The nanobody covers a surface of the Rhodospirillales UPF0102 protein SAMN05421779_104404 that combines a helical face, a neighbouring strand and a proline-containing loop. In the starting pose its second complementarity-determining loop (CDR2) does most of the work. Binder F52 lies against target A86, E87 and I101, and F53 against F103, R122 and P123. Binder R55 forms salt bridges with E87 and E126, while I50 and F47 reach A97 and P94. The surface is thus largely nonpolar, with acidic side chains at its edge. All structures here are models, and the direction of every change in binding is a computational prediction that no experiment has confirmed. Residues are numbered sequentially along each chain as shown.

Target sequence: MIETPPTADSKGRRAENVAALTLRFLGWQIEARRFTSGRGSGAGEVDLVARKGPVLAFIEVKARPTTTEALEAVTADQRQRIARAAEGWIAKHPSDAQAQIRFDVIAVPASGRPLHLADAWRPEPEDSAKPRERWRGFAQNT

Starting nanobody sequence: QVQLQESGGGLVQAGGSLRLSCAASGSIESFITLGWYRQAPGKQREFVAISFFGRNVYAGSVKGRFTISRDNAKNTVYLQMNSLEPEDTAVYYCNVNVYDRSYWGQGTQVTVSA

Folding the sequences together gives this model.
């Protein structure tokens, strides 16, 4: 009988649980865990949504020993998905439109305290500068 | 400290369009949450549109009809309002949120007649 190794989801859920407990000890209210919005390639996803005072933070949790390593582990694709999650959250909870929206990272080391990096990164703007390729093709189609 | 000045309100027939402007006295960097809110007589102020980090979110009642935009070089926020309905009649307020401070304009009246 062969033992099944732990999955990546199992490891990530343990780190998320530790992060959520730490946040609550520090006075944060956890509004949601593993919040998702939308479908397919346009889906939003974030590990934690938490509030403290005027701040509404969208928080990604990484099992890493330092905040620098945890931040580096949040890929460009993940940043886009987290930003879409924030859009979906505001659409569902319009009263939160006045919150100070922030994007944080929590590093959860194998031992020792979780480390919270506030305002760790900021979403890039949507691609709004791209020219209209279809319009150019239409103009050439005299 | 941020001072906000709205303009562009007025009277318009249903189906018409208006463009609201909000000039800010300070920089409106991409990390600053910008928004438009409105308040009809006897009602609570309600969310219309938010722009944060280059992302835009709309109240369901205005999605597809209203467009928020910003020009950071001019420190100005815009609300393009198309297909206006009488239910859009309200005082429209510009809002800027900087860290733990929220700044509001004085408002501009929009009236949509049948």
């Amino acid at each position: 009988m062969i033992e099944t190794p732990p999955t990546a989801d199992s490891k990530g859920r343990r780190a998320e649980n530790v992060a959520a407990l730490t946040l609550r000890f520090l006075g944060w209210q956890i509004e949601a865990r593993r919040f998702t919005s939308g479908r397919g390639s346009g889906a939003g996803e974030v590990d934690l949504v938490a509030r403290k005072g005027p701040v509404l933070a969208f928080i990604e949790v990484k099992a890493r020993p330092t905040t620098t390593e945890a931040l580096e582990a949040v890929t460009a694709d993940q940043r886009q998905r987290i930003a879409r999650a924030a859009e979906g959250w505001i659409a569902k909870h319009p009263s939160d439109a006045q919150a100070q929206i922030r994007f944080d990272v929590i590093a959860v080391p194998a031992s020792g305290r979780p480390l919270h990096l506030a305002d760790a990164w900021r979403p890039e703007p949507e691609d709004s500068a791209k020219p209209r390729e279809r319009w150019r093709g239409f103009a050439q189609n005299t | 400290q941020v001072q906000l000045q709205e303009s562009g309100g007025g009277l318009v027939q249903a189906g018409g369009s208006l463009r609201l402007s909000c000039a800010a006295s300070g920089s409106i960097e991409s990390f600053i949450t910008l928004g438009w809110y409105r308040q009809a007589p006897g009602k609570q102020r309600e969310f219309v549109a938010i722009s944060f980090f280059g992302r835009n979110v709309y109240a369901g009642s205005v999605k597809g009809r209203f467009t928020i935009s910003r020009d950071n070089a001019k420190n100005t926020v815009y609300l393009q309002m198309n297909s206006l309905e009488p239910e859009d009649t309200a005082v429209y307020y510009c809002n800027v949120n900087v860290y733990d401070r929220s700044y509001w304009g004085q408002g501009t009246q929009v009236t949509v007649s049948a």

The first variant combines F53L and G54R in CDR2 with D100A in CDR3. Judged against the starting design, it is predicted to confer improved binding, and it becomes the template. L53 now packs against target A83, E87 and P123, and R54 makes a backbone hydrogen bond to E87, where G54 had only slight contact with P125 and E126. A100 gives up the contact of D100 with P54. R55 loses its salt bridge with E87, so the gain presumably arises elsewhere, perhaps from I32 newly meeting I101 in a shifted pose. The three contributions cannot be separated.

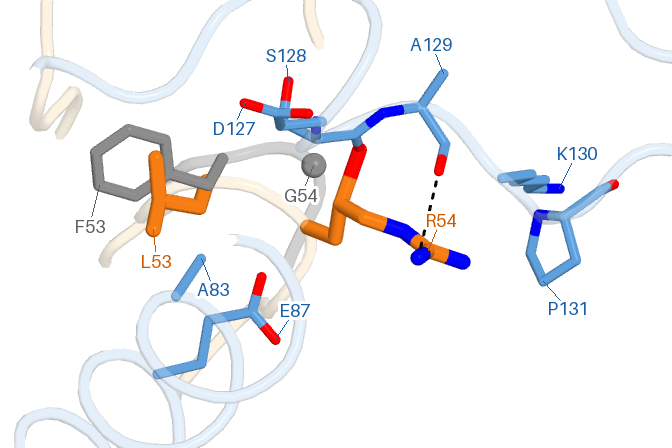
F53L and G54R near target A83, E87 and S128, with the old side chains in gray, the new ones in orange and the target's residues in blue. Here and below, any dashes link polar atoms that lie close in one sampled model; some don't hold up in repeat predictions, and the text doesn't count them.

The next variant carries I50L and L53K, both in CDR2. Binding is expected to decrease greatly relative to the template, which is retained. L50 keeps the contacts of I50 with target P94 and A97. K53, however, leaves A83, E87 and P123 and lies along E126 instead. A likely reason is that a charged lysine is a poor substitute for leucine beside alanine and proline, although I50L may also contribute.

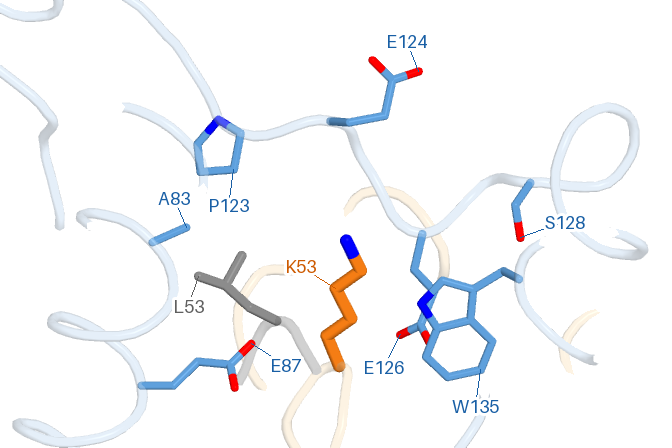
L53K near target A83, E87, P123 and E126.

I32L in CDR1 is then paired with V57T in CDR2. With these substitutions, binding is predicted to improve, and both are carried forward. L32 still packs against target I101, as I32 did, whereas T57 touches A91 more lightly than V57. The contacts do not explain the gain.

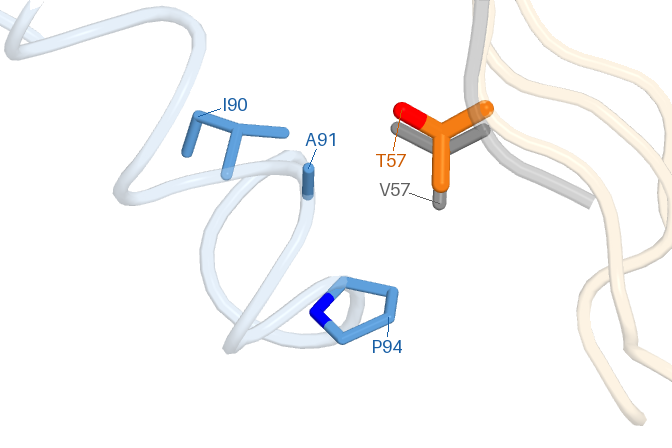
V57T near target I90, A91 and P94.

F52Y, R54G and A100D follow. The affinity of this variant is estimated to be far lower than that of the template, which stays in place. F52 packs against target A86, E87, I90 and I101; Y52 gains a hydrogen bond to the backbone of A83 but loses I101. G54 has no side chain with which to replace the salt bridge between R54 and E87, though R55 forms one there instead. D100, like A100, has only slight contact with Q100. Losing the nonpolar contact with I101 may be part of the cost.

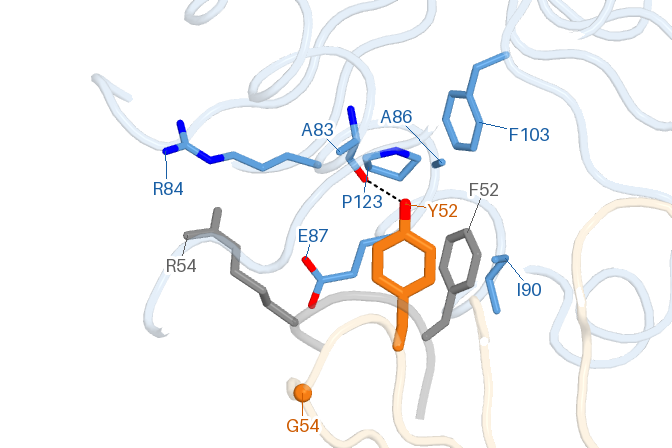
F52Y and R54G near target A83, A86, E87 and I90.

Another variant joins L32D, L53I and T57N. Judged against the template, it is predicted to confer strongly diminished binding, and it is not adopted. I53 retains the contacts of L53 with target A83, E87 and P123, and N57 packs more firmly against A91 than T57. D32, by contrast, loses I101 altogether. A charged aspartate is poorly suited to a nonpolar isoleucine, which probably accounts for some of the loss.

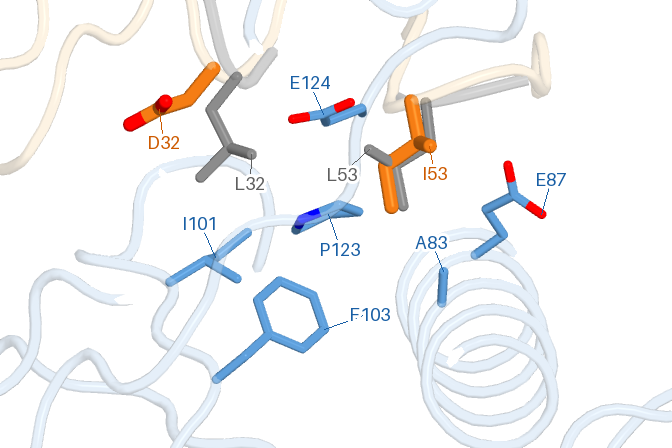
L53I and L32D near target A83, E87, I101 and P123.

L32F, I50G and S102L change one residue in each of the three loops. Binding is expected to fall far below that of the template, which is unchanged. In the template, L32 meets target I101, I50 meets P94 and A97, and S102 has no steady contact. The model of the variant offers no reliable placement for the new residues, so their contacts cannot be compared. Glycine does remove the nonpolar side chain at position 50, a plausible contributor.

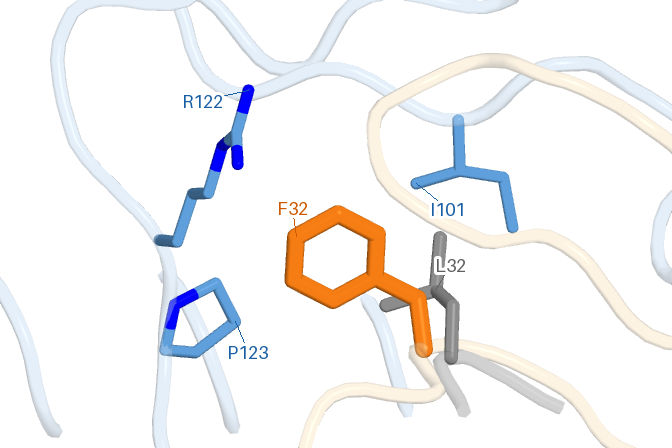
L32F near target I101, R122 and P123.

F52L is next tried with A100V. With this pair, binding is predicted to weaken, and the template is kept. L52 still packs against target A86, E87 and I90 but no longer reaches I101. V100 gains a backbone hydrogen bond to Q100, which evidently does not compensate. The smaller, non-aromatic leucine probably fills the site less completely than phenylalanine.

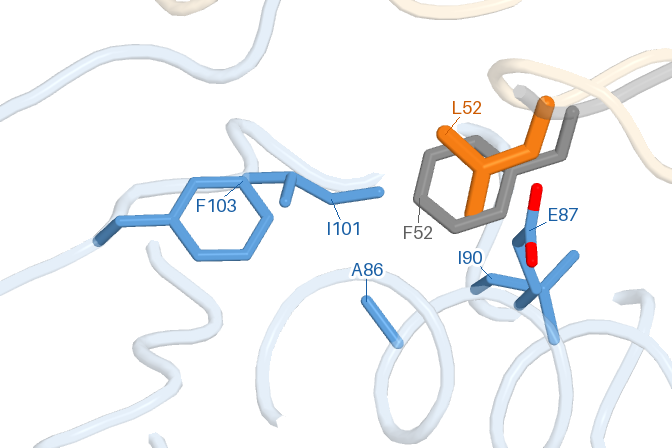
F52L near target A86, E87, I90 and I101.

The following variant contains L32V, L53F and S102A. Its affinity is estimated to be far lower than that of the template, which remains as it was. V32 loses the contact of L32 with target I101. F53 stays near A83 and E87 but exchanges P123 for R84, and position 102 has no steady contact before or after. Valine is shorter than leucine, which may explain the lost contact at position 32.

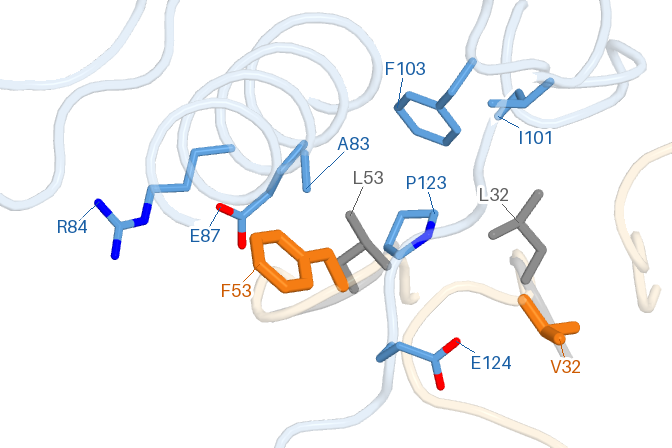
L53F and L32V near target A83, R84, E87 and I101.

R54Y, T57M and Y99H come next. Judged against the template, this variant is predicted to confer much weaker binding, and it is set aside. Y54 preserves the backbone hydrogen bond to target E87 and adds a side-chain hydrogen bond to the backbone of E124, but the salt bridge with E87 is gone. M57 packs against I90 and A91, and H99 adds a hydrogen bond to R122. The new contacts appear not to repay the lost charge pairing, though the effects remain combined.

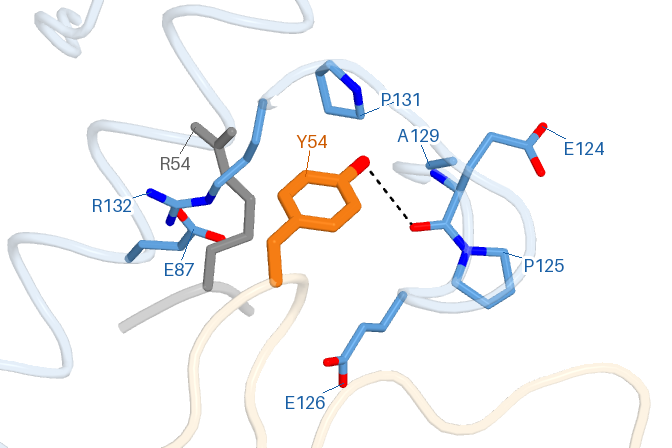
R54Y near target E87, E124 and E126.

T33G, N56I and Y99Q are then introduced together. Binding is expected to increase relative to the template, and all three are carried forward. T33 had only slight contact with target A97 and I101, and G33 has none that is steady; position 56 has none in either state. Y99 packs against R122, whereas Q99 keeps that contact and adds hydrogen bonds to D119 and to the backbone of W121. The polar amide of glutamine plausibly suits this site, while L32 also gains F103 and P123 as the pose shifts.

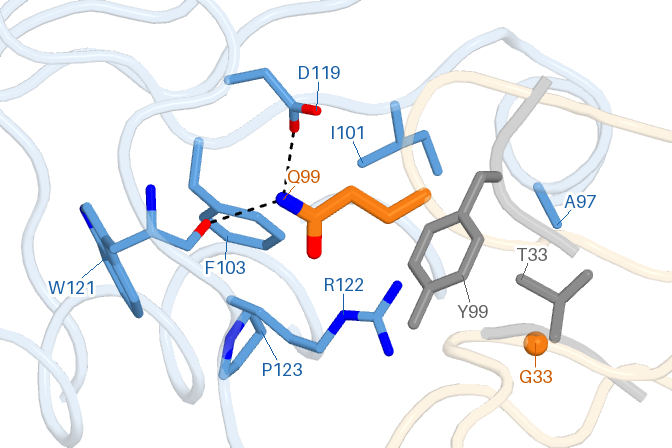
Y99Q and T33G near target I101, D119, W121 and R122.

F31W, F52L and A100S form the next variant. With these substitutions, binding is predicted to weaken greatly, so the template stands. W31 has the same slight contact with target P125 as F31. L52 retains A86 and I90 but loses E87 and I101. S100 gains a hydrogen bond to D119, yet the backbone pairing of A100 with I101 disappears, as does the Q99 hydrogen bond to D119. Reduced nonpolar contact at position 52 is again a reasonable partial explanation.

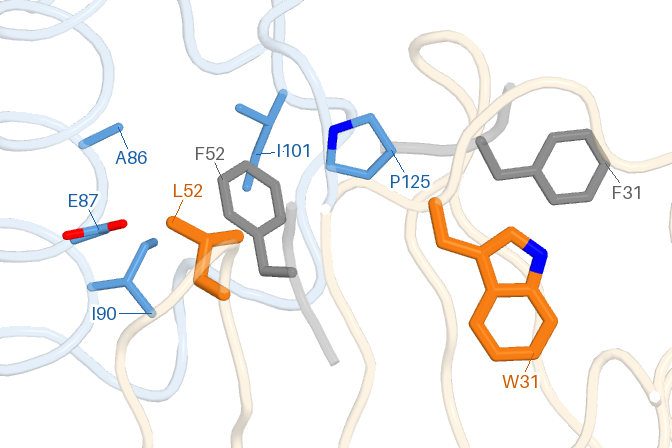
F52L and F31W near target A86, I90, I101 and P125.

L32W, L53F and R54L are tested together. The affinity of this variant is estimated to be close to that of the template, which is retained. W32 extends the contacts of L32 with target I101, F103 and P123 to R122 and P125, and F53 adds F103, P125 and S128 to those of L53. L54 loses the salt bridge of R54 with E87, and Q99 gives up D119 and W121 for R122. Broader aromatic contact may offset these polar losses.

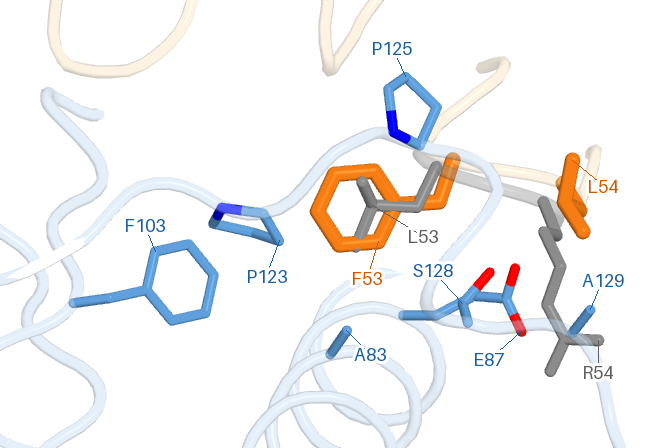
L53F and R54L near target A83, E87, P123 and S128.

F52L returns, now with N97G in CDR3. Judged against the template, this variant is predicted to confer far poorer binding, and it is not carried forward. In the template, F52 packs against target A86, E87, I90 and I101, and the N97 side chain hydrogen-bonds to the backbone of A97 and A99. The new pose is too uncertain to interpret, but glycine has no side chain with which to make those bonds.

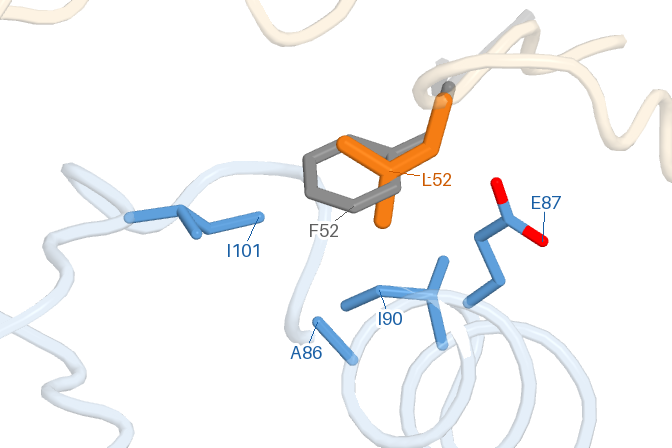
F52L near target A86, E87, I90 and I101.

R54L, N95E and A100Y are combined next. Binding is expected to drop far below that of the template, which is unchanged. L54 keeps the backbone hydrogen bond to target E87 but not the salt bridge, and E95 loosens the contact of N95 with Q98. Y100 spreads over Q100, I101, R102, D119 and R122, yet the Q99 hydrogen bonds to D119 and W121 vanish. Contact area alone evidently does not secure a better prediction; the lost polar contacts may matter more.

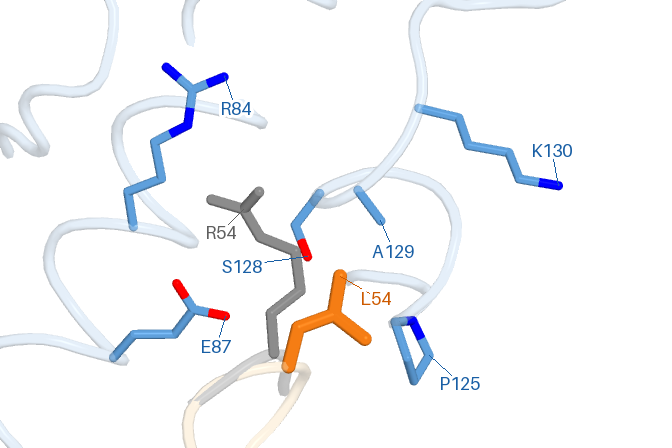
R54L near target R84, E87, S128 and A129.

F52V accompanies A100S in the next variant. With this pair, binding is predicted to weaken severely, and the template is kept. F52 and A100 both meet target I101 in the template, but the variant yields no dependable pose from which to read new contacts. Valine is much smaller than phenylalanine, so poorer filling of the site is a plausible factor.

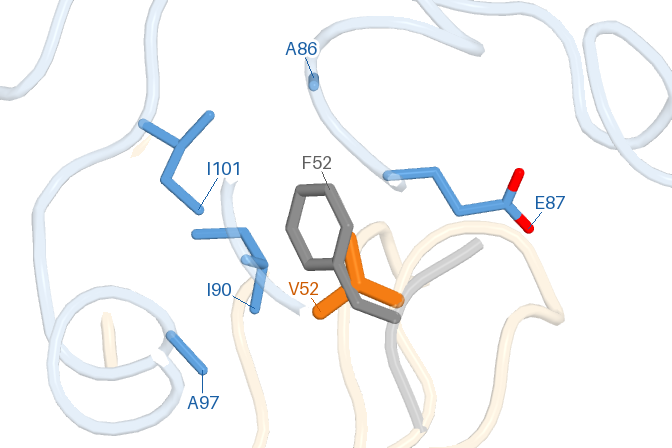
F52V near target A86, E87, I90 and I101.

S30A, I50F and T57G are made together. The affinity of this variant is estimated to be lower than that of the template, which remains in place. F50 adds target I90 and A91 to the contacts of I50 with P94 and A97. G57 loses the light contact of T57 with A91, and A30 exchanges slight contact with R122 and P125 for W135 and A139. The pose shifts, and Q99 loses its hydrogen bonds to D119 and W121. The bulk of phenylalanine may disturb the fit, although the other substitutions could contribute.

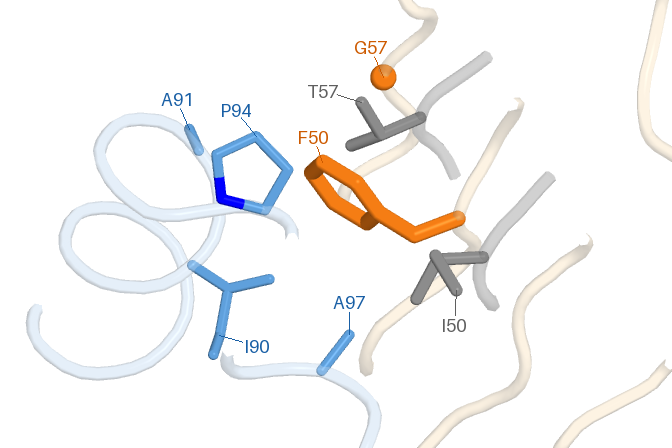
I50F and T57G near target I90, A91, P94 and A97.

The best design overall is therefore the template established by T33G, N56I and Y99Q, which is predicted to bind far better than the starting nanobody.

Best nanobody sequence: QVQLQESGGGLVQAGGSLRLSCAASGSIESFLGLGWYRQAPGKQREFVAISFLRRITYAGSVKGRFTISRDNAKNTVYLQMNSLEPEDTAVYYCNVNVQARSYWGQGTQVTVSA

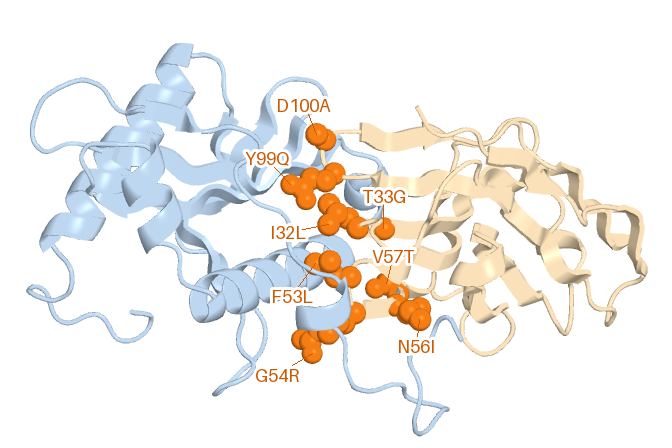
The whole complex, with the target in pale blue, the nanobody in pale orange and the side chains that differ from the start as orange spheres.

The predictions favor a binder that places a nonpolar CDR2 against the target's helical face and supports it with polar contacts from CDR3. Position 52 gives the most consistent signal: phenylalanine spans A86, E87, I90 and I101, and every variant with tyrosine, leucine or valine there is predicted to be worse, though always alongside other substitutions. Isoleucine at 50 is likewise favored over leucine, glycine and phenylalanine. Leucine suits 32 and 53, where charged replacements coincide with large predicted losses; aromatic residues at both positions hold level in one combination. Arginine at 54 can pair with E87, and leucine is tolerated there only in that same combination. In CDR3, glutamine at 99 suits D119 and the backbone of W121, asparagine at 97 reaches the backbone of A97 and A99, and small, uncharged alanine is favored at 100. What to avoid, on these predictions, is shrinking F52, placing charge at 32 or 53, and pursuing extra contacts at the expense of this polar network. Because most substitutions were tested together, their individual contributions remain uncertain.